Target, PTS sugar transporter subunit IIA: MNGIVVVGHNHFAEGVVSAGEMILGPQEHVKYVCLTEGVDAFSKQLNETLDEAFGKYDSVVVLADAKGGTPFNQSLRYKLENAKDNMYIVAGVNLPLLMELALRLGEDDIEKVLADVIATGQSSIELESVEDDDDDDDDIV

Starting binder, a 92-residue minibinder: SSALTEEQRGALERFRTAVHIMNHAFKVRIGRLAGGAGDEAEVRKVIREHPELTAEFIAKLRATLEREKAISGDPDDKAEMDRLFEKVARKL

Predicted starting complex, target first:
Amino acid sequence: MNGIVVVGHNHFAEGVVSAGEMILGPQEHVKYVCLTEGVDAFSKQLNETLDEAFGKYDSVVVLADAKGGTPFNQSLRYKLENAKDNMYIVAGVNLPLLMELALRLGEDDIEKVLADVIATGQSSIELESVEDDDDDDDDIV
Amino acid sequence: SSALTEEQRGALERFRTAVHIMNHAFKVRIGRLAGGAGDEAEVRKVIREHPELTAEFIAKLRATLEREKAISGDPDDKAEMDRLFEKVARKL
């Protein structure tokens, strides 16, 4: 079982979690931490949230807004300082990435899940096209 | 209708969004199992060999369908949601 913690600048993390809950309903395994009041307050909230998540779940996936930002770096710091080999950090989260990860909660191979979820998130970024009106997008199945 | 709440009126749009996002994720997952080549025969082979993936996808989409239909106050929107669900299910 996997916990999910979304982290980001300002209200980004709250916003993407809220959008996911609007579409999927409540997701108990998904929490968020927002950088709104400075690094020290953020780090305290992050550590508390991660400690609680590791008390409930076998692994934790952190979804960060941007690689190299404070939310990402503080998550990496926690992972290294606490030797959390069962913690994974993905940067560049978007709504489809969060939603798919949340729906794959019970799967055993977290690294394979993350590869699929990252591919979903990356391929969800598209320039609009008139050819997208074609129903062929459903033809895979 | 003007008598419905925003939450009731929004049910169809939320379900459409769920269909698009979940179907895209399913196609990515199947495509990766098929080796990424986009070959329809290989994709269909993967789907046949992994019936549990189709069942999981349909169950997740049905749960969303049931939730949004329970919220909706518009019979036309409910019928459209059913049509969208059946369109996806028929292709599996």

The site combines nonpolar target residues (Met22, Ile23, Pro96, Met99, Leu103), a helical stretch from Ala115 to Ser123, and an acidic tail ending in Ile140 and Val141. The binder meets it mainly through helix 1, with help from helices 3 and 4. Every structure and outcome here comes from computation rather than measurement. Each step alters the parent sequence, meaning the best design so far.

## Step 1: Ala18 and Phe26

Q: In helix 1, binder Ala18 grazes target Ile23, and binder Phe26 grazes target Val141. Does changing Ala18 to Val and Phe26 to Ile give the target a stronger partner?

A: No, a far weaker one is predicted, with no reliable bound arrangement. Both new side chains branch near the backbone, which may strain the helix, but their effects cannot be separated.

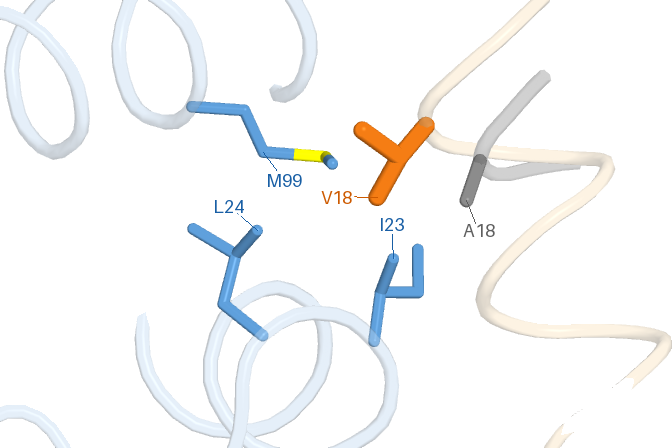
Ala18 to Val, with the old side chain gray, the new one orange, and target Ile23, Leu24 and Met99 blue. Throughout, dashed lines are the polar contacts of just the one model drawn; only those that persist from model to model count as bonds in the text.

## Step 2: Arg14

Q: Binder Arg14, in helix 1, rests against target Met22. What is the predicted effect of Arg14 to Asn on binding?

A: None. The shorter Asn only brushes target Met22 and Ile23, so the Arg contact seems dispensable in this background. The parent sequence stays.

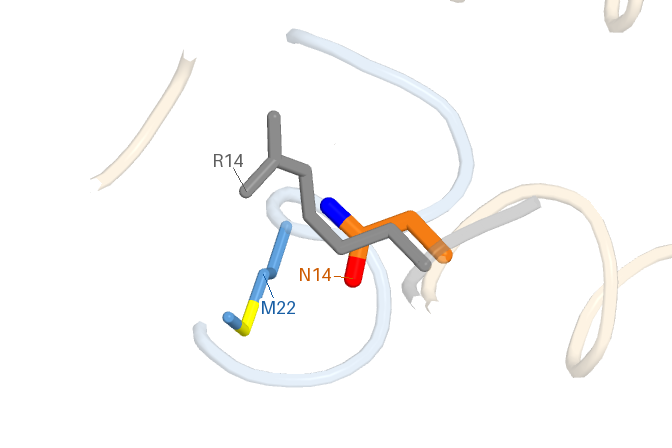
Arg14 to Asn beside target Met22.

## Step 3: Asn23

Q: Binder Asn23, in helix 1, has no lasting contact with the target. Would the Asn23 to Ala variant bind less well than the parent sequence?

A: No, it is predicted to bind better, and it becomes the parent sequence. Ala nestles against target Ile140, while binder Lys87 gains packing and a salt bridge with target Asp138. Ala favors helices and probably suits its nonpolar neighbor better than an amide does.

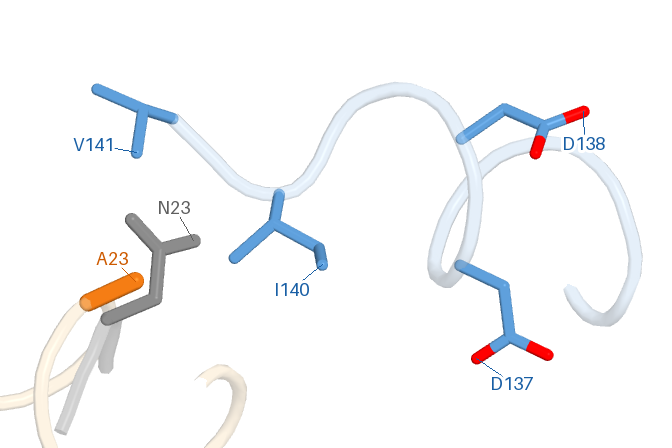
Asn23 to Ala with target Asp137, Asp138, Ile140 and Val141.

## Step 4: Arg14 again

Q: With binder Ala23 in place, binder Arg14 still lies against target Met22. Arg14 to Asn: keep or toss?

A: Toss; predicted binding worsens. Asn again only skims target Met22 and Ile23, although binder Arg67 gains contact with target Gly25 and binder Lys91 with target Asp138. The contacts do not explain why a previously neutral change now hurts.

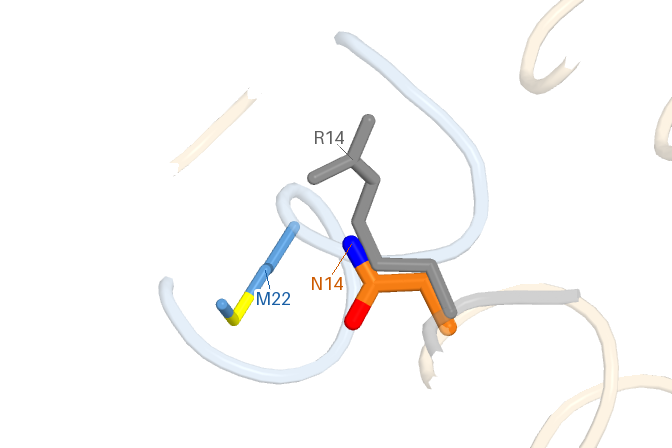
Arg14 to Asn near target Met22.

## Step 5: Arg32

Q: Binder Arg32, in helix 1, lies across target Ala115 and Asp116, forming a salt bridge with the latter. Does Arg32 to Trp make a stronger partner?

A: No, the modelled partner is far weaker and cannot be placed with confidence. Trp cannot form the salt bridge, and its rigid rings may also fit poorly.

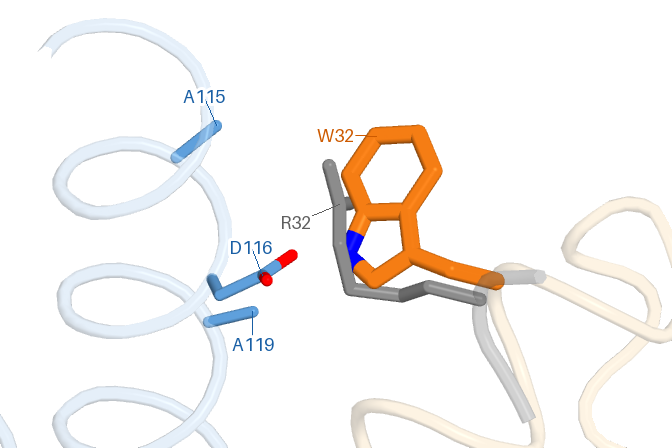
Arg32 to Trp with target Ala115, Asp116 and Ala119.

## Step 6: Lys27 and Leu92

Q: Binder Lys27, in helix 1, hydrogen-bonds to the backbone of target Ile140. Both it and the binder's terminal Leu92 touch target Val141. What verdict describes the effect of Lys27 to Pro with Leu92 to Gln?

A: Decline. The predicted loss is large, and no dependable complex emerges. Pro may disrupt the main binding helix, while Gln may forfeit a nonpolar contact.

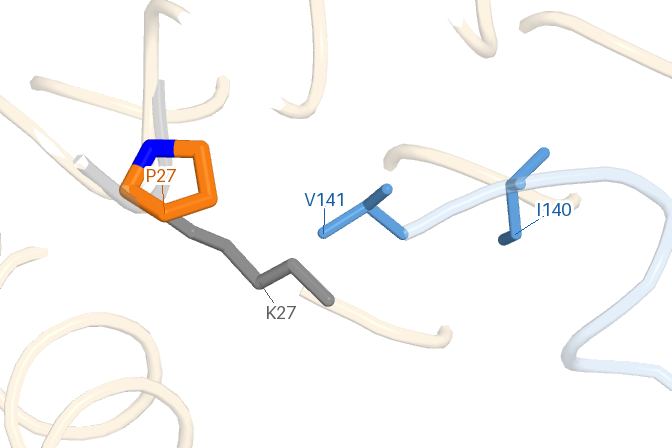
Lys27 to Pro beside target Ile140 and Val141.

## Step 7: Ile21 and Arg32

Q: In helix 1, binder Ile21 sits against target Pro96 and Met99, and binder Arg32 against target Ala115 and Asp116. Would a variant with Ile21 to Ala and Arg32 to Ala bind less well?

A: Yes, far less well in the prediction, which leaves its placement uncertain. Trimming both side chains removes nonpolar bulk and a salt-bridging charge, and either loss could be responsible.

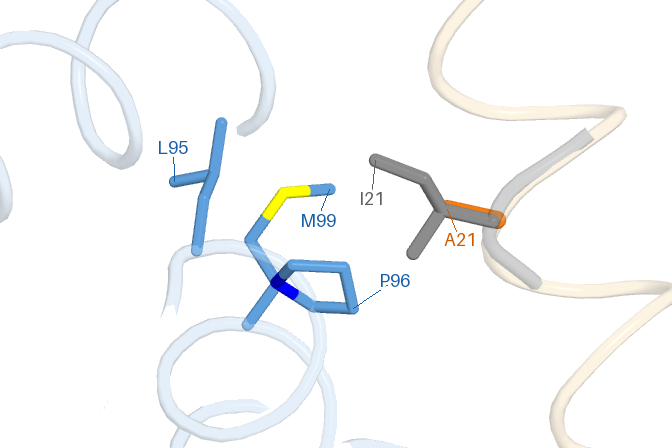
Ile21 to Ala with target Leu95, Pro96 and Met99.

## Step 8: Arg67

Q: Binder Arg67, in helix 3, hydrogen-bonds to the backbone of target Ile23 and touches target Leu24. Arg67 to Pro: keep or toss?

A: Toss; computed binding worsens. Pro makes no lasting contact and the binder shifts. Binder Thr64 reaches target Leu103, and binder Leu84 replaces binder Ala23 against target Ile140. Lacking a backbone NH, Pro probably distorts helix 3.

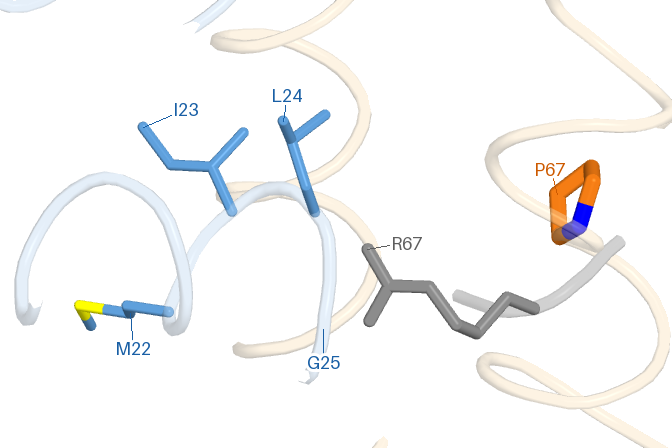
Arg67 to Pro with target Met22, Ile23, Leu24 and Gly25.

## Step 9: His24

Q: Binder His24, in helix 1, touches and hydrogen-bonds to target Ser123. Does His24 to Arg give the target a stronger partner?

A: No, a weaker one is expected. Arg bonds to the backbone of target Ser123, touches target Ser123 and Ser124, and forms a salt bridge with target Glu126. These added contacts do not explain the loss; perhaps the compact His ring costs less to hold in place.

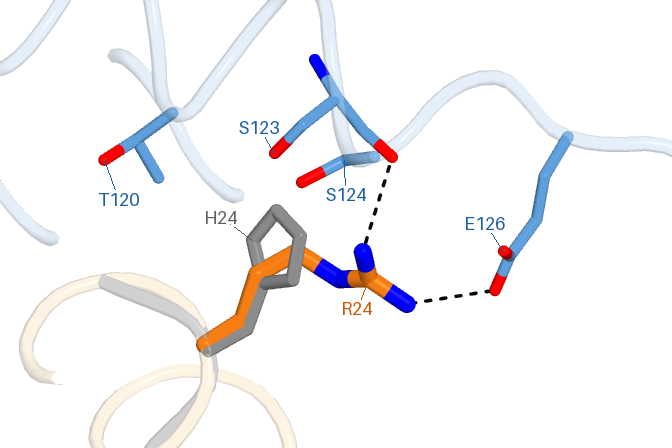
His24 to Arg with target Thr120, Ser123, Ser124 and Glu126.

## Step 10: Glu68

Q: Binder Glu68, in helix 3, only grazes target Ile23. What does Glu68 to Gln mean for predicted binding?

A: Improvement. The change joins the parent sequence. Gln hydrogen-bonds to the backbone of target Met22 and Ile23, probably because its amide can donate to carbonyls, as charged Glu cannot. Binder Ile21 also reaches target Leu95, while binder Arg67 trades its backbone bond for contact with target Gly25.

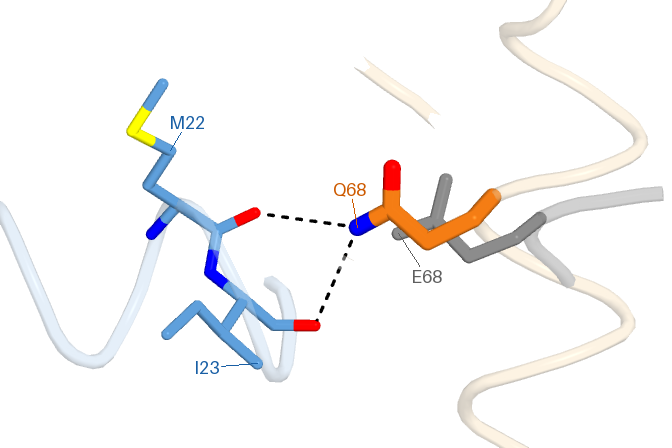
Glu68 to Gln beside target Met22 and Ile23.

## Step 11: Val28

Q: Binder Val28, in helix 1, fits against target Ala119 and Thr120. Would the Val28 to Leu variant bind less well?

A: Yes, it is predicted to bind far less well. Leu touches the same residues, but binder Arg32 loses contact with target Ala115. The longer side chain may wedge the helices apart, though so small a contact difference hardly explains the size of the drop.

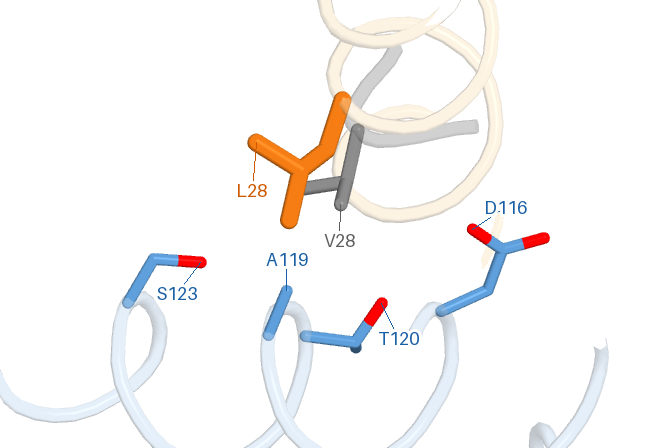
Val28 to Leu with target Asp116, Ala119, Thr120 and Ser123.

## Step 12: Lys91

Q: Binder Lys91, in helix 4, leans on target Val141. Lys91 to His: keep or toss?

A: Either; modelled binding is about the same, so the parent sequence stays. His scarcely reaches target Val141, suggesting that this contact contributes little.

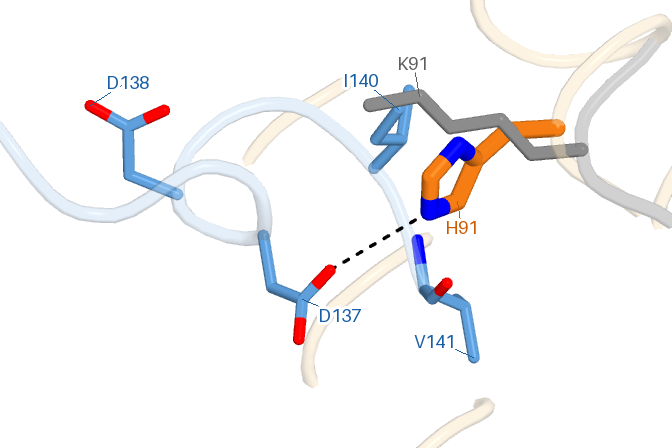
Lys91 to His with target Asp137, Asp138, Ile140 and Val141.

## Step 13: Thr64 and Arg67

Q: In helix 3, binder Thr64 skims target Ile23 and Leu24, and binder Arg67 touches target Gly25. Do Thr64 to Val and Arg67 to Tyr together make a stronger partner?

A: Yes, a stronger one is predicted, and both changes carry forward. Val keeps the same faint contacts, Tyr spreads over target Leu24, Gly25 and Pro26, and binder Ile47 in helix 2 meets target Val141. A flat ring plausibly suits this stretch, but neither change is tested alone.

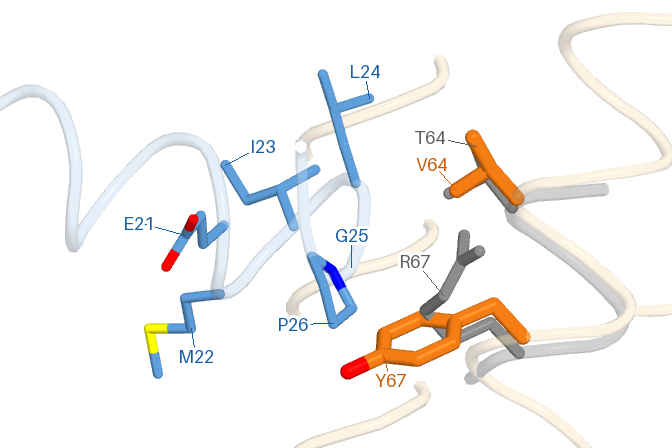
Thr64 to Val and Arg67 to Tyr along target Glu21 through Pro26.

## Step 14: Met22 and Leu92

Q: Binder Met22, in helix 1, contacts target Leu103, and binder Leu92 contacts target Ile140 and Val141. Which word sums up the predicted effect of Met22 to Leu with Leu92 to Ile?

A: Decline. Binder Leu22 still meets target Leu103, but binder Ile92 keeps only target Val141. Among other shifts, binder Lys60 loses its backbone bond to target Leu103 and pairs with target Glu100, near the like-charged target Arg104. Both changes preserve nonpolar character, so shape probably matters at one position or both.

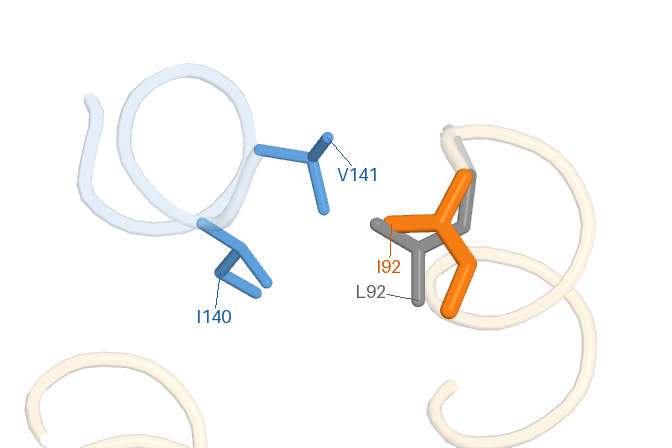
Leu92 to Ile beside target Ile140 and Val141.

## Step 15: Gln68

Q: Binder Gln68 hydrogen-bonds to the backbone of target Met22 and Ile23. Would the Gln68 to Trp variant bind less well?

A: Yes, weaker binding is expected. Trp touches and bonds to target Ile23 but loses the bond to target Met22, and binder Tyr67 loses contact with target Leu24. The bulky ring may crowd its neighbor while only partly replacing the amide.

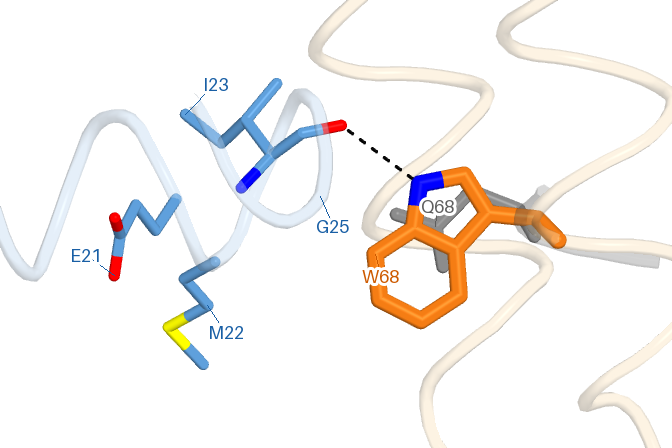
Gln68 to Trp with target Glu21, Met22, Ile23 and Gly25.

## Step 16: Arg32 and Tyr67

Q: Binder Arg32 touches target Ala115 and pairs with target Asp116, while binder Tyr67 covers target Leu24 through Pro26. Arg32 to Met with Tyr67 to Lys: keep or toss?

A: Toss; predicted binding worsens greatly. Met retains only target Ala115, and Lys misses target Pro26. Losing the salt bridge is a plausible cause, consistent with step 5, but losing the ring may contribute too.

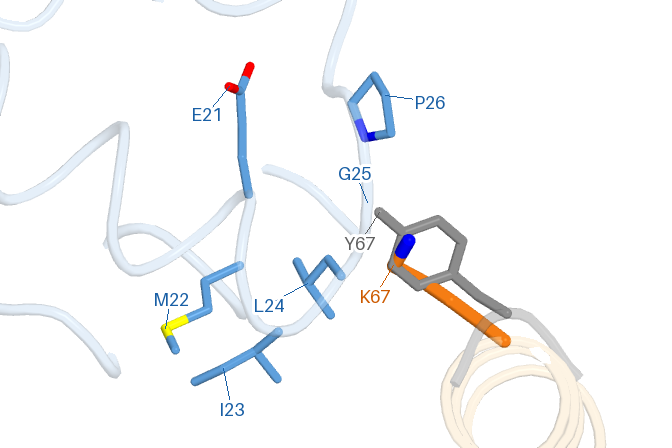
Tyr67 to Lys along target Glu21 through Pro26.

## Step 17: Lys91 again

Q: Binder Lys91 now lies against target Asp138 and forms a salt bridge with it. Does Lys91 to Asn give the target a stronger partner?

A: No, a roughly equivalent one is predicted, and the parent sequence stays. Asn merely brushes target Val141, and other contacts with the tail rearrange. The tail may be adaptable enough that this salt bridge adds little.

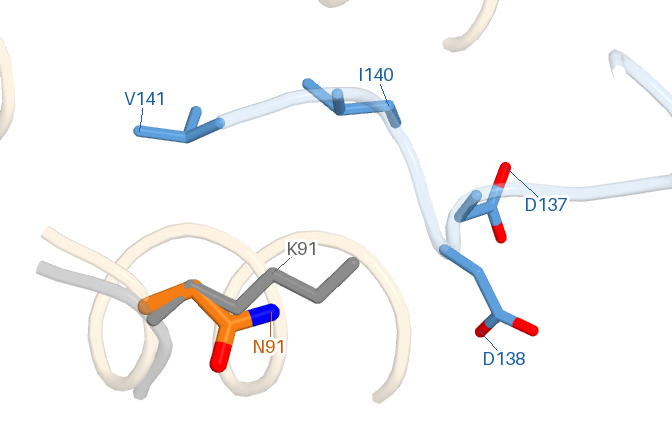
Lys91 to Asn with target Asp137, Asp138, Ile140 and Val141.

## Step 18: Arg29 and Gln68

Q: Binder Arg29, in helix 1, pairs with target Glu107 and touches the like-charged target Arg104. Binder Gln68 bonds to the backbone of target Met22 and Ile23. What is the computed effect of Arg29 to Lys with Gln68 to Leu?

A: Decline. Lys preserves the Arg contacts, and binder Lys60 gains a salt bridge with target Glu107, but Leu only grazes target Met22 and Ile23. The missing hydrogen bonds seem the likelier cause, although the paired changes leave this open.

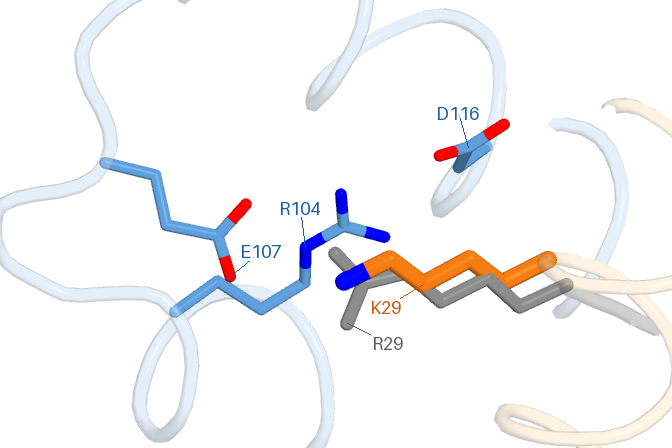
Arg29 to Lys with target Arg104, Glu107 and Asp116.

## Step 19: Ala18 and Ile21

Q: In helix 1, binder Ala18 skims target Ile23, and binder Ile21 rests on target Leu95, Pro96 and Met99. Would a variant with Ala18 to Leu and Ile21 to Lys bind less well?

A: Yes, far less well by prediction, with no trustworthy binding position. Lys would bring a charge to a nonpolar patch, and Leu may be too large; either could spoil the fit.

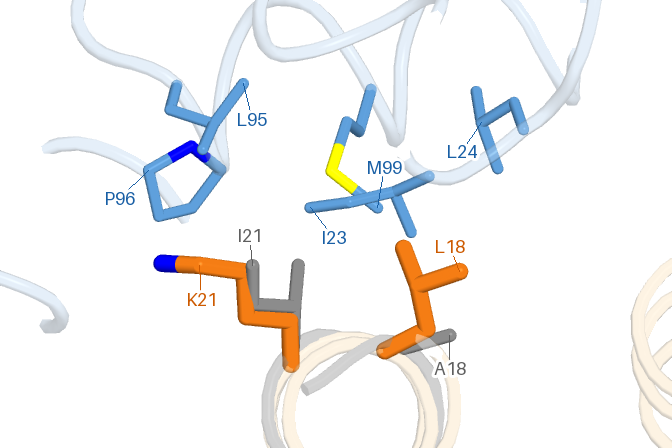
Ala18 to Leu and Ile21 to Lys, laid onto the earlier design's pose, with target Ile23, Leu24, Leu95, Pro96 and Met99.

## The resulting design

The best design carries Asn23 to Ala, Thr64 to Val, Arg67 to Tyr and Glu68 to Gln, and is predicted to bind far better than the start, with a confidently modelled interface.

Its sequence: SSALTEEQRGALERFRTAVHIMAHAFKVRIGRLAGGAGDEAEVRKVIREHPELTAEFIAKLRAVLEYQKAISGDPDDKAEMDRLFEKVARKL

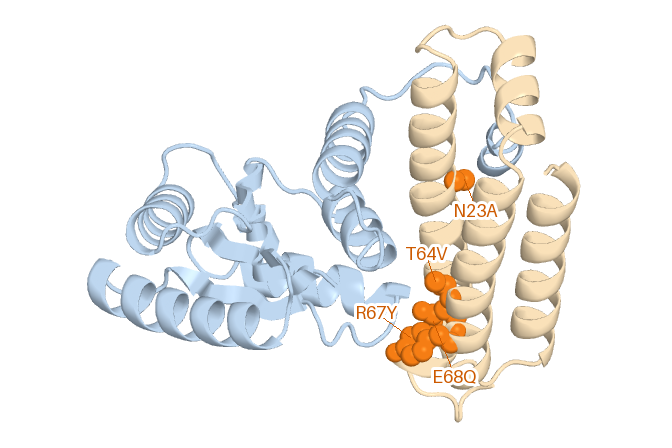
The whole final complex, with the target pale blue, the binder pale orange, and side chains that differ from the start as orange spheres.

## What this target wants

The predictions favor an interface built on binder helix 1: nonpolar Ile21 against target Leu95, Pro96 and Met99, small Ala23 against target Ile140, His24 bonded to target Ser123, compact Val28 against target Ala119 and Thr120, and positive Arg32 paired with target Asp116. The case for Ile21 rests on its contacts and on paired changes.

On helix 3, they favor an amide at binder position 68 to bond with the backbone of target Met22 and Ile23. They also favor binder Tyr67 over target Leu24 through Pro26, in combination with binder Val64. Binder position 91 is tolerant, accepting His or Asn.

The predictions argue against Pro within the contacting helices, longer side chains at binder positions 24 and 28, and Trp at 32 or 68. Binder Arg14 is safer left long, and removing the charge at binder position 32 or adding one at 21 looks risky.